The target was glutaredoxin from Salisediminibacterium halotolerans.

Target sequence: MSQITVYISSNCPYCQRVLDYFASEMIEPRVKNISEDQQAYAEWKAINPIGTPLTCVGDNHVVGANKKKLAEIANSSGDNV

Starting nanobody, numbered sequentially along the chain: QVQLVESGGGLVQAGGSLRLSCAASGRTDSIDAIGWFRQAPGKERDIVAAIFVAGGSTYYADSVKGRFTISRDNAKNTVYLQMNSLKPEDTAVYYCNARFYDPESRRREYSWGQGTQVTVSS

Predicted complex (target, then binder):
């Protein structure tokens, strides 16, 4: 099963929506804050997304807090199996 | 299967406190996450707080951070929500939810309690 990772930044309201979404599914993602962790920033920048939040499962990623897209990427992790 | 029974709701004035209990029974050793949701009239059911069993980590919605505390009594298979500094906006039906593995279906399933009403008067 692939690990779900969420890259967040400080003072990011959409980031809270993503974390609330995963908690509402009773899923604990790995959370990395690019404002506070240089390695997390490097990982996030290497993917080169337009911003945060960035949700990653394997080679797949979603930017933003769209619930349908978050559900689709979470399903690819096999966490509900 | 897992069964959940909530208790501890009631009427309280703003600034007051309540403690909700969620007693779990059945295959409780298969629970891997347990937490609280709430639903105000005309609104969707929203996450309040959760415990993730493997790591013991907790999650809180921003609206309740610093006021609510989720805890677990392993010996009693009971999860608590201590609610302090209550506001009228906290008025809702509070539901306990658990995620668990069901070996017959070979997947993770969810169980909900029937809910307990919390009413905070101004």

All structures and binding outcomes described here were predicted computationally, and none was measured.

Carrying S57->G in CDR2, the binder was predicted to bind about as well as the starting design. The serine had hydrogen-bonded to target E28, and glycine reached the same residue through its backbone, which may explain why the hydroxyl was dispensable. The starting design remained the current lead.

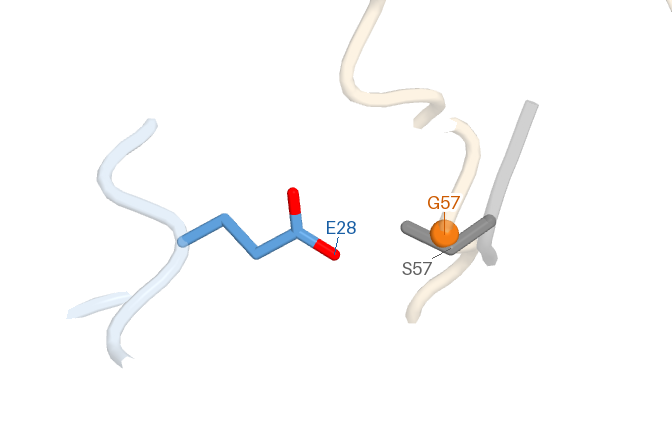
S57->G beside target E28, with the old side chain in gray, the new residue in orange and the target in blue. Only one of the repeated predictions is pictured each time, with dashes for its possible hydrogen bonds; some don't hold up in repeat predictions, and the text doesn't count them.

Predicted binding deteriorated after Y59->L in CDR2. The tyrosine had lain against L19, D20 and A23 of a target helix and hydrogen-bonded to Q16 and D20, whereas leucine, shorter and lacking a hydroxyl, only grazed target I27. The binder made new contacts through CDR3 but lost others at I47, F52 and D62, suggesting that it had shifted without its hold on the helix.

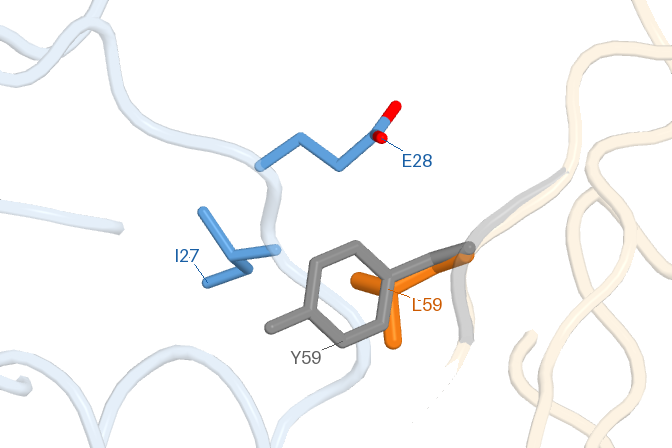
Y59->L near target I27 and E28, with the old binder laid onto the new pose.

The G35->K form of the binder, altered in CDR1, was expected to grip the target far less tightly. The glycine had made only marginal contact with target M26, and the mutant could not be placed reliably on the target. A long, charged side chain probably found no room beside that methionine.

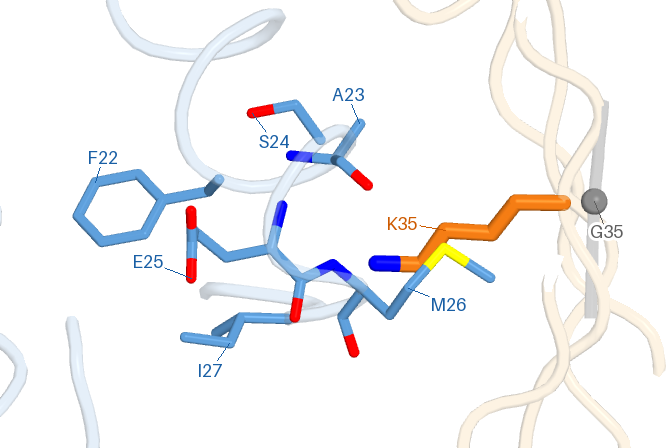
G35->K laid onto the earlier pose, with target residues F22 through I27.

The computed outcome of Y59->K against the current lead was strongly negative for binding. No dependable binding arrangement emerged. Lysine might seem a good partner for target D20, but a flexible chain with a charged tip apparently could not replace a ring that both covered the helix and positioned a hydroxyl for hydrogen bonding.

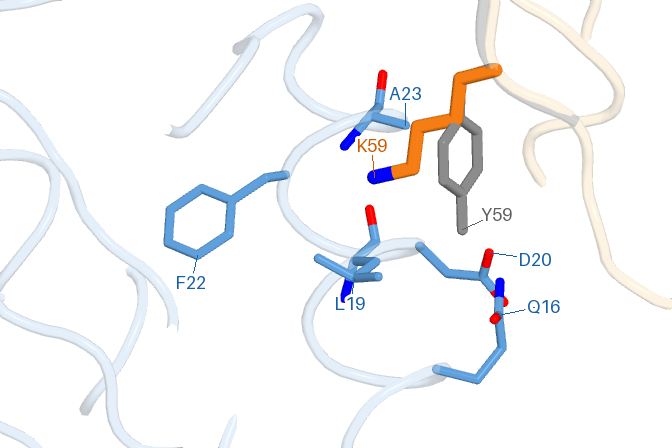
Y59->K laid onto the earlier pose, with target Q16, L19, D20, F22 and A23.

Once N97->L was introduced in CDR3, the modelled interaction strengthened. Asparagine had scarcely reached target M26, while leucine settled against it, although binder A50 lost its own contact with that residue. Exchanging a polar amide for a hydrocarbon of similar size plausibly gave the methionine a better hydrophobic neighbor. This mutant became the current lead.

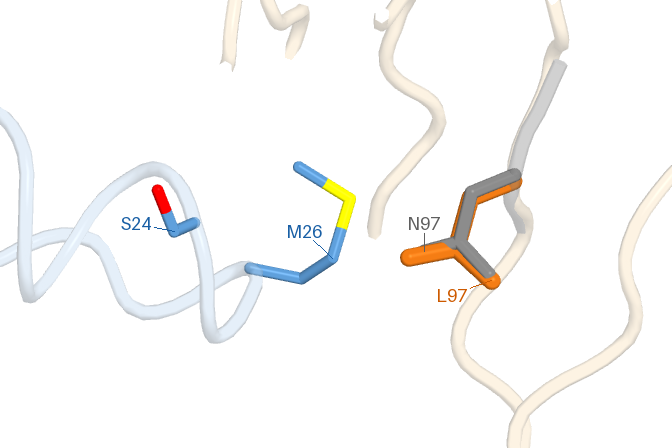
N97->L beside target S24 and M26.

Engineered into the current lead, the S57->T substitution preserved predicted binding. Threonine retained a hydroxyl and, like serine, hydrogen-bonded to target E28. Its extra methyl group brought no evident benefit, so S57 stayed.

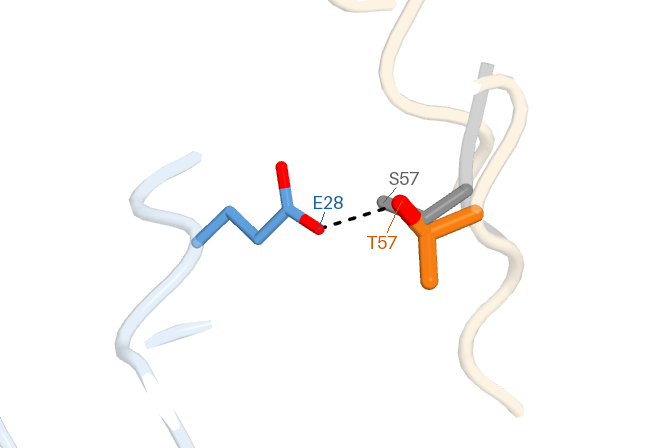
S57->T beside target E28.

Carrying L97->I, the binder was severely impaired in predicted binding relative to the current lead. Isoleucine still rested against target M26, but binder I47 lost contact with target D20, and binder Y59 lost its hydrogen bond to target Q16 and its contact with L19. Branching closer to the backbone may have nudged the target out of alignment, implying that shape mattered here as well as hydrophobicity.

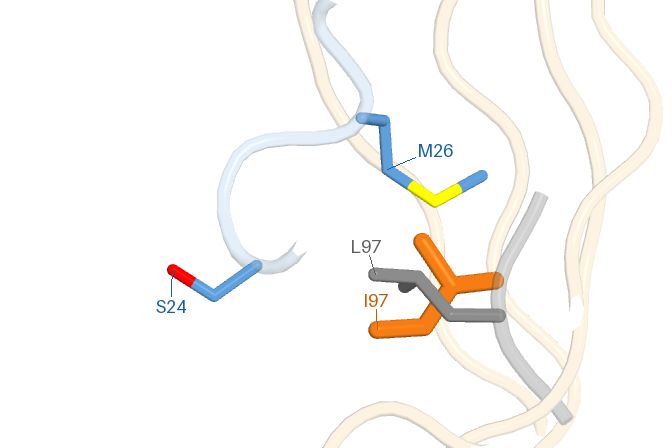
L97->I beside target S24 and M26.

Computed binding deteriorated sharply after F52->L in CDR2. The phenylalanine had spread across M26, I27 and E28 in a target loop, and with leucine the complex could not be modelled with confidence. Leucine was still hydrophobic, but it probably lacked the reach and flat face needed to cover this stretch.

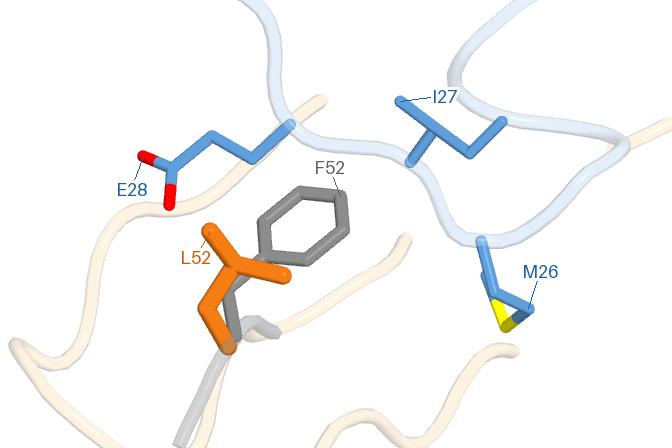
F52->L laid onto the earlier pose, with target M26, I27 and E28.

The F52->Y form was predicted to grip the target about as tightly as the current lead. Tyrosine kept the ring contacts with target M26, I27 and E28 and added a hydrogen bond to the I27 backbone. That bond may only have repaid the cost of taking the hydroxyl out of water. F52 was retained.

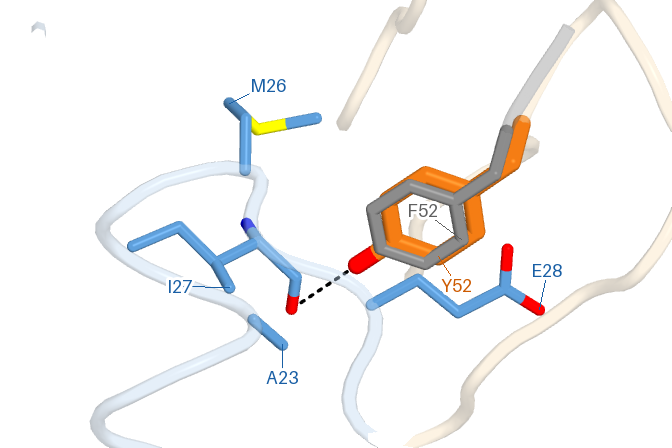
F52->Y with target A23, M26, I27 and E28.

For R99->D in CDR3, the computed outcome was heavily negative for binding. Arginine had lain alongside target M26 and hydrogen-bonded to its backbone, and the mutant had no well-defined position on the target. Aspartate offered neither the length nor the hydrogen-bond donors, and its charge may have been repelled by nearby target E25 and D79.

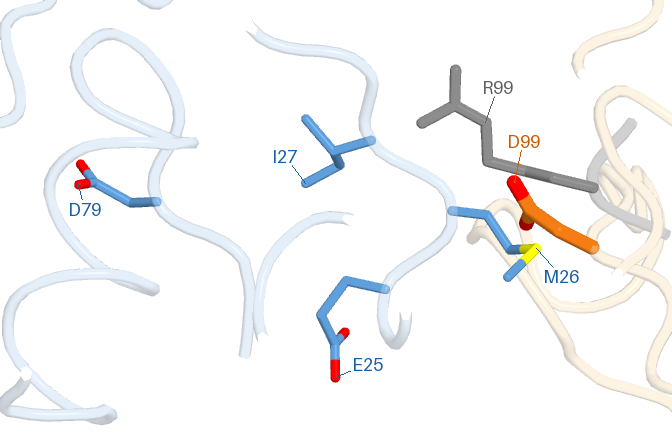
R99->D with target E25, M26, I27 and D79.

Once R108->Y was introduced in CDR3, the predicted interaction strengthened. Arginine had merely brushed target D79, whereas tyrosine leaned against target M1 and formed a hydrogen bond from its own backbone to target N80. These contacts near the two ends of the target chain seemed to outweigh the loss of the bond between binder R99 and the target M26 backbone. The mutant, now carrying L97 and Y108, became the current lead.

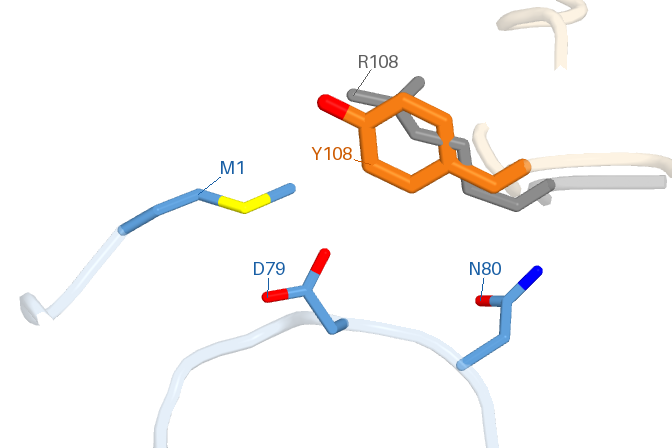
R108->Y with target M1, D79 and N80.

Built into the current lead, F52->N greatly loosened predicted binding. The ring that had covered target M26, I27 and E28 gave way to a small polar amide, and no trustworthy pose was found. Hydrogen-bonding capacity appeared to be a poor substitute for aromatic surface along this loop.

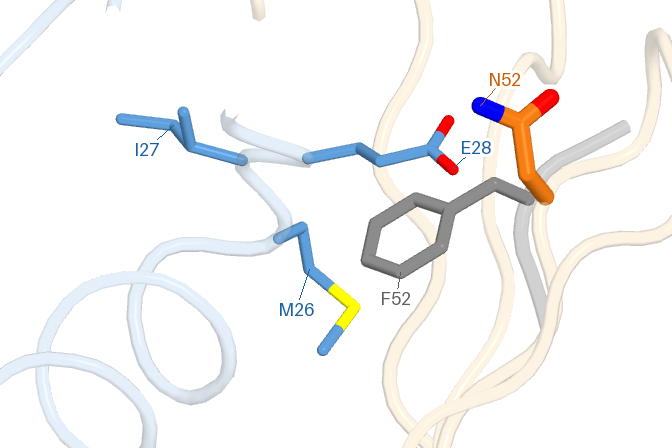
F52->N laid onto the earlier pose, with target M26, I27 and E28.

With Y110->P in CDR3, the binder was badly impaired in modelled binding. Tyrosine had pressed against target E25 and M26 and hydrogen-bonded to the E25 backbone, while proline made no lasting contact. Binder A50 regained target M26, but binder I47 lost target D20, and binder Y59 lost hydrogen bonds to target Q16 and the D20 backbone. Removing the ring, perhaps compounded by proline's constraint on the backbone, seemed to disturb even the helix side of the interface.

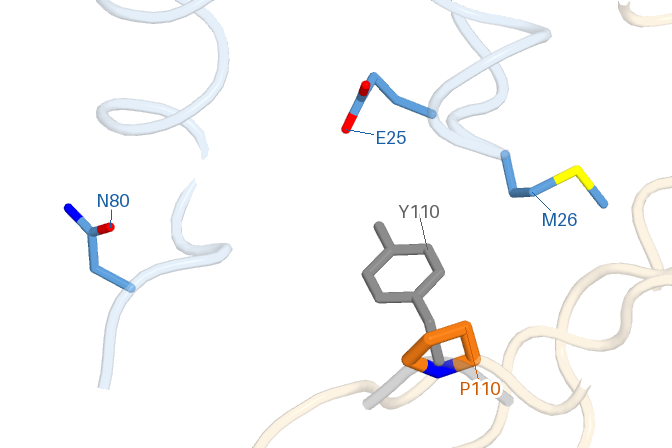
Y110->P with target E25, M26 and N80.

Predicted binding remained comparable after S105->A in CDR3. Neither serine nor alanine engaged the target consistently. The backbone hydrogen bond from binder Y108 to target N80 disappeared at no clear cost, hinting that it was not the main benefit of Y108. The substitution was not carried forward.

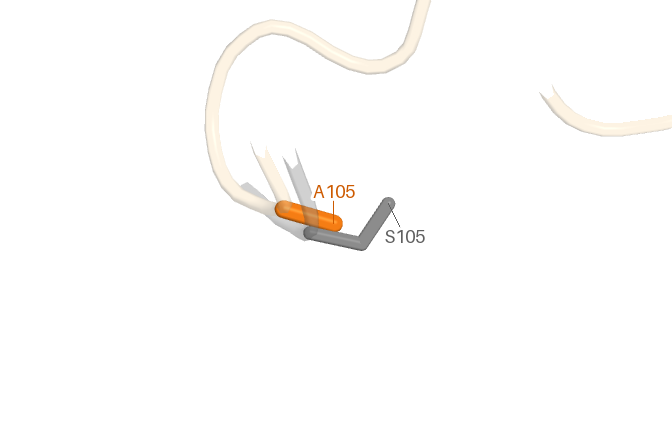
S105->A, with no target residue close enough to be drawn.

The Y59->L form of the current lead was expected to grip the target far less tightly. The substitution again removed the ring and hydroxyl that had engaged the target helix from Q16 to A23, and this time no alternative pose was convincing. The gains from binder L97 and Y108 evidently had not made Y59 dispensable.

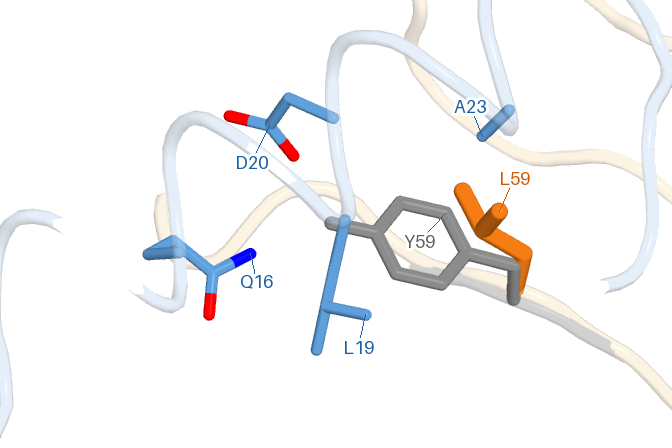
Y59->L laid onto the earlier pose, with target Q16, L19, D20 and A23.

Computed against the current lead, F52->H was strongly negative for binding. Where phenylalanine had spanned target M26, I27 and E28, histidine left the binder's placement uncertain. Its ring is aromatic but smaller and more polar, so the position appeared to need the larger hydrophobic face shared by phenylalanine and tyrosine.

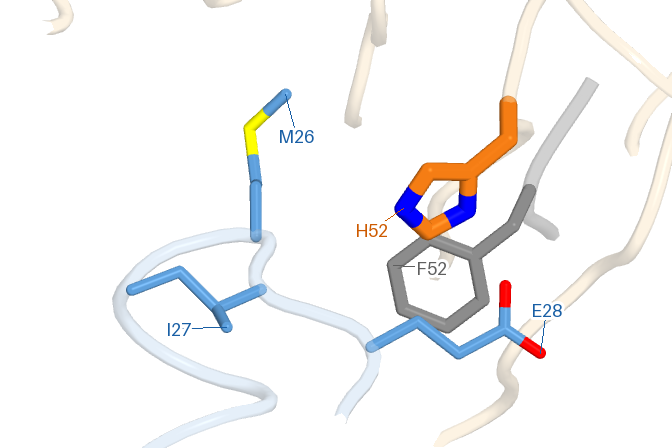
F52->H with target M26, I27 and E28.

Once S57->Y was introduced, the modelled interaction weakened. Tyrosine lay against target E28 instead of hydrogen-bonding to it, and binder Y108 lost its backbone bond to target N80. Since glycine and threonine had both kept a bond to E28 and been tolerated, the likely problem was added bulk displacing that polar contact.

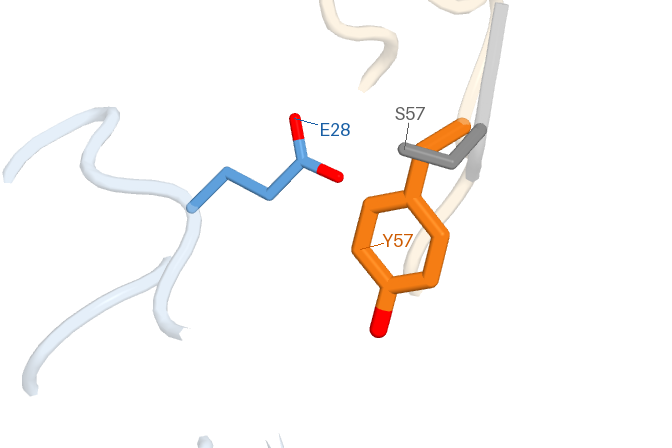
S57->Y beside target E28.

Engineered into the current lead, Y108->D loosened predicted binding. Aspartate kept neither the contact with target M1 nor the bond to N80. Binder R99 recovered its hydrogen bond to the target M26 backbone but lost a salt bridge with target D79. A short acidic side chain was probably ill suited both to covering a methionine and to sitting near another aspartate.

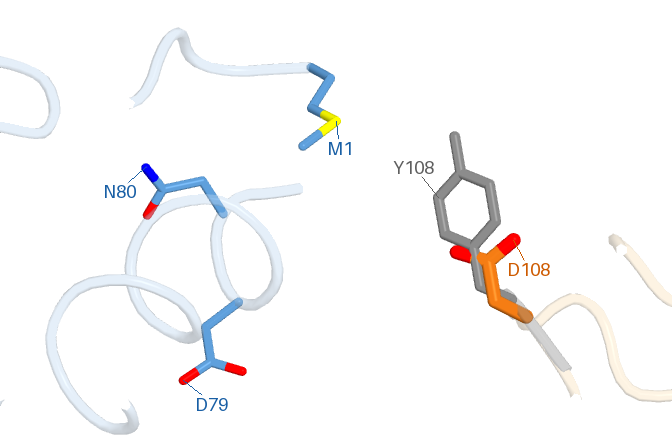
Y108->D with target M1, D79 and N80.

Carrying Y110->L, the binder was impaired in predicted binding relative to the current lead. Leucine met target V81 in place of the tyrosine's partners, E25 and M26. Binder R99 gained hydrogen bonds to the backbones of target M26 and D79, while binder Y108 lost its bond to target N80. The new contacts apparently did not make up for the missing ring and its bond to E25.

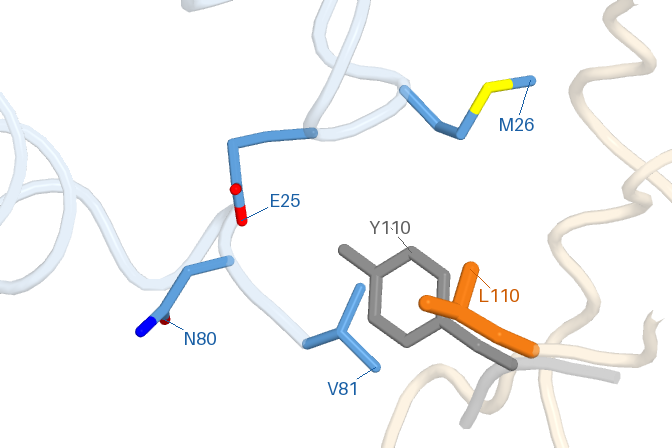
Y110->L with target E25, M26, N80 and V81.

The best design overall combined N97->L and R108->Y. It was predicted to bind far better than the starting nanobody, although its interface was modelled with only moderate confidence.

Final sequence: QVQLVESGGGLVQAGGSLRLSCAASGRTDSIDAIGWFRQAPGKERDIVAAIFVAGGSTYYADSVKGRFTISRDNAKNTVYLQMNSLKPEDTAVYYCLARFYDPESRRYEYSWGQGTQVTVSS

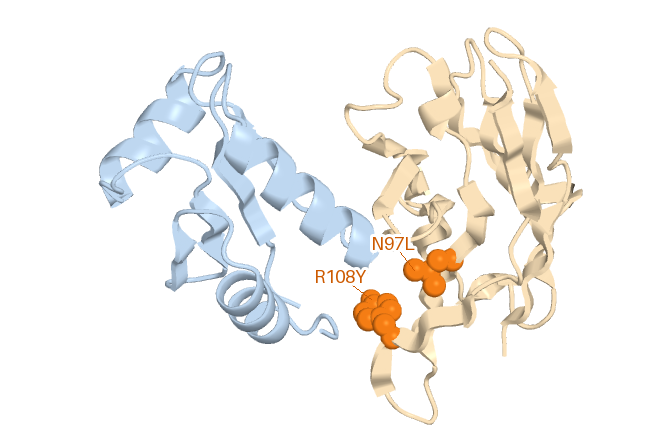
The whole final complex, with the target in pale blue, the binder in pale orange and the side chains changed by N97->L and R108->Y as orange spheres.

The predictions favored a binder that surrounded target M26 with largely nonpolar surface, supplied by A33, F37, F52, L97, Y110 and the long side chain of R99. Binder position 52 needed phenylalanine or tyrosine, position 97 preferred leucine to asparagine or isoleucine, and position 110 did best with tyrosine. Against the target helix, binder Y59 combined ring packing with hydrogen bonds to Q16 and D20, supported by framework residues I47 and D62, which were never varied. Tyrosine at binder position 108 extended the interface to target M1.

Binder position 57 tolerated small residues that kept a hydrogen bond to target E28, and position 105 accepted alanine, though neither offered a gain. The changes to avoid in the binder, according to the predictions, were lysine at 35, bulk at 57, aspartate at 99 or 108 near the target's acidic residues, and any loss of the six-membered aromatic rings at 52, 59 and 110, even to a hydrophobic replacement such as leucine.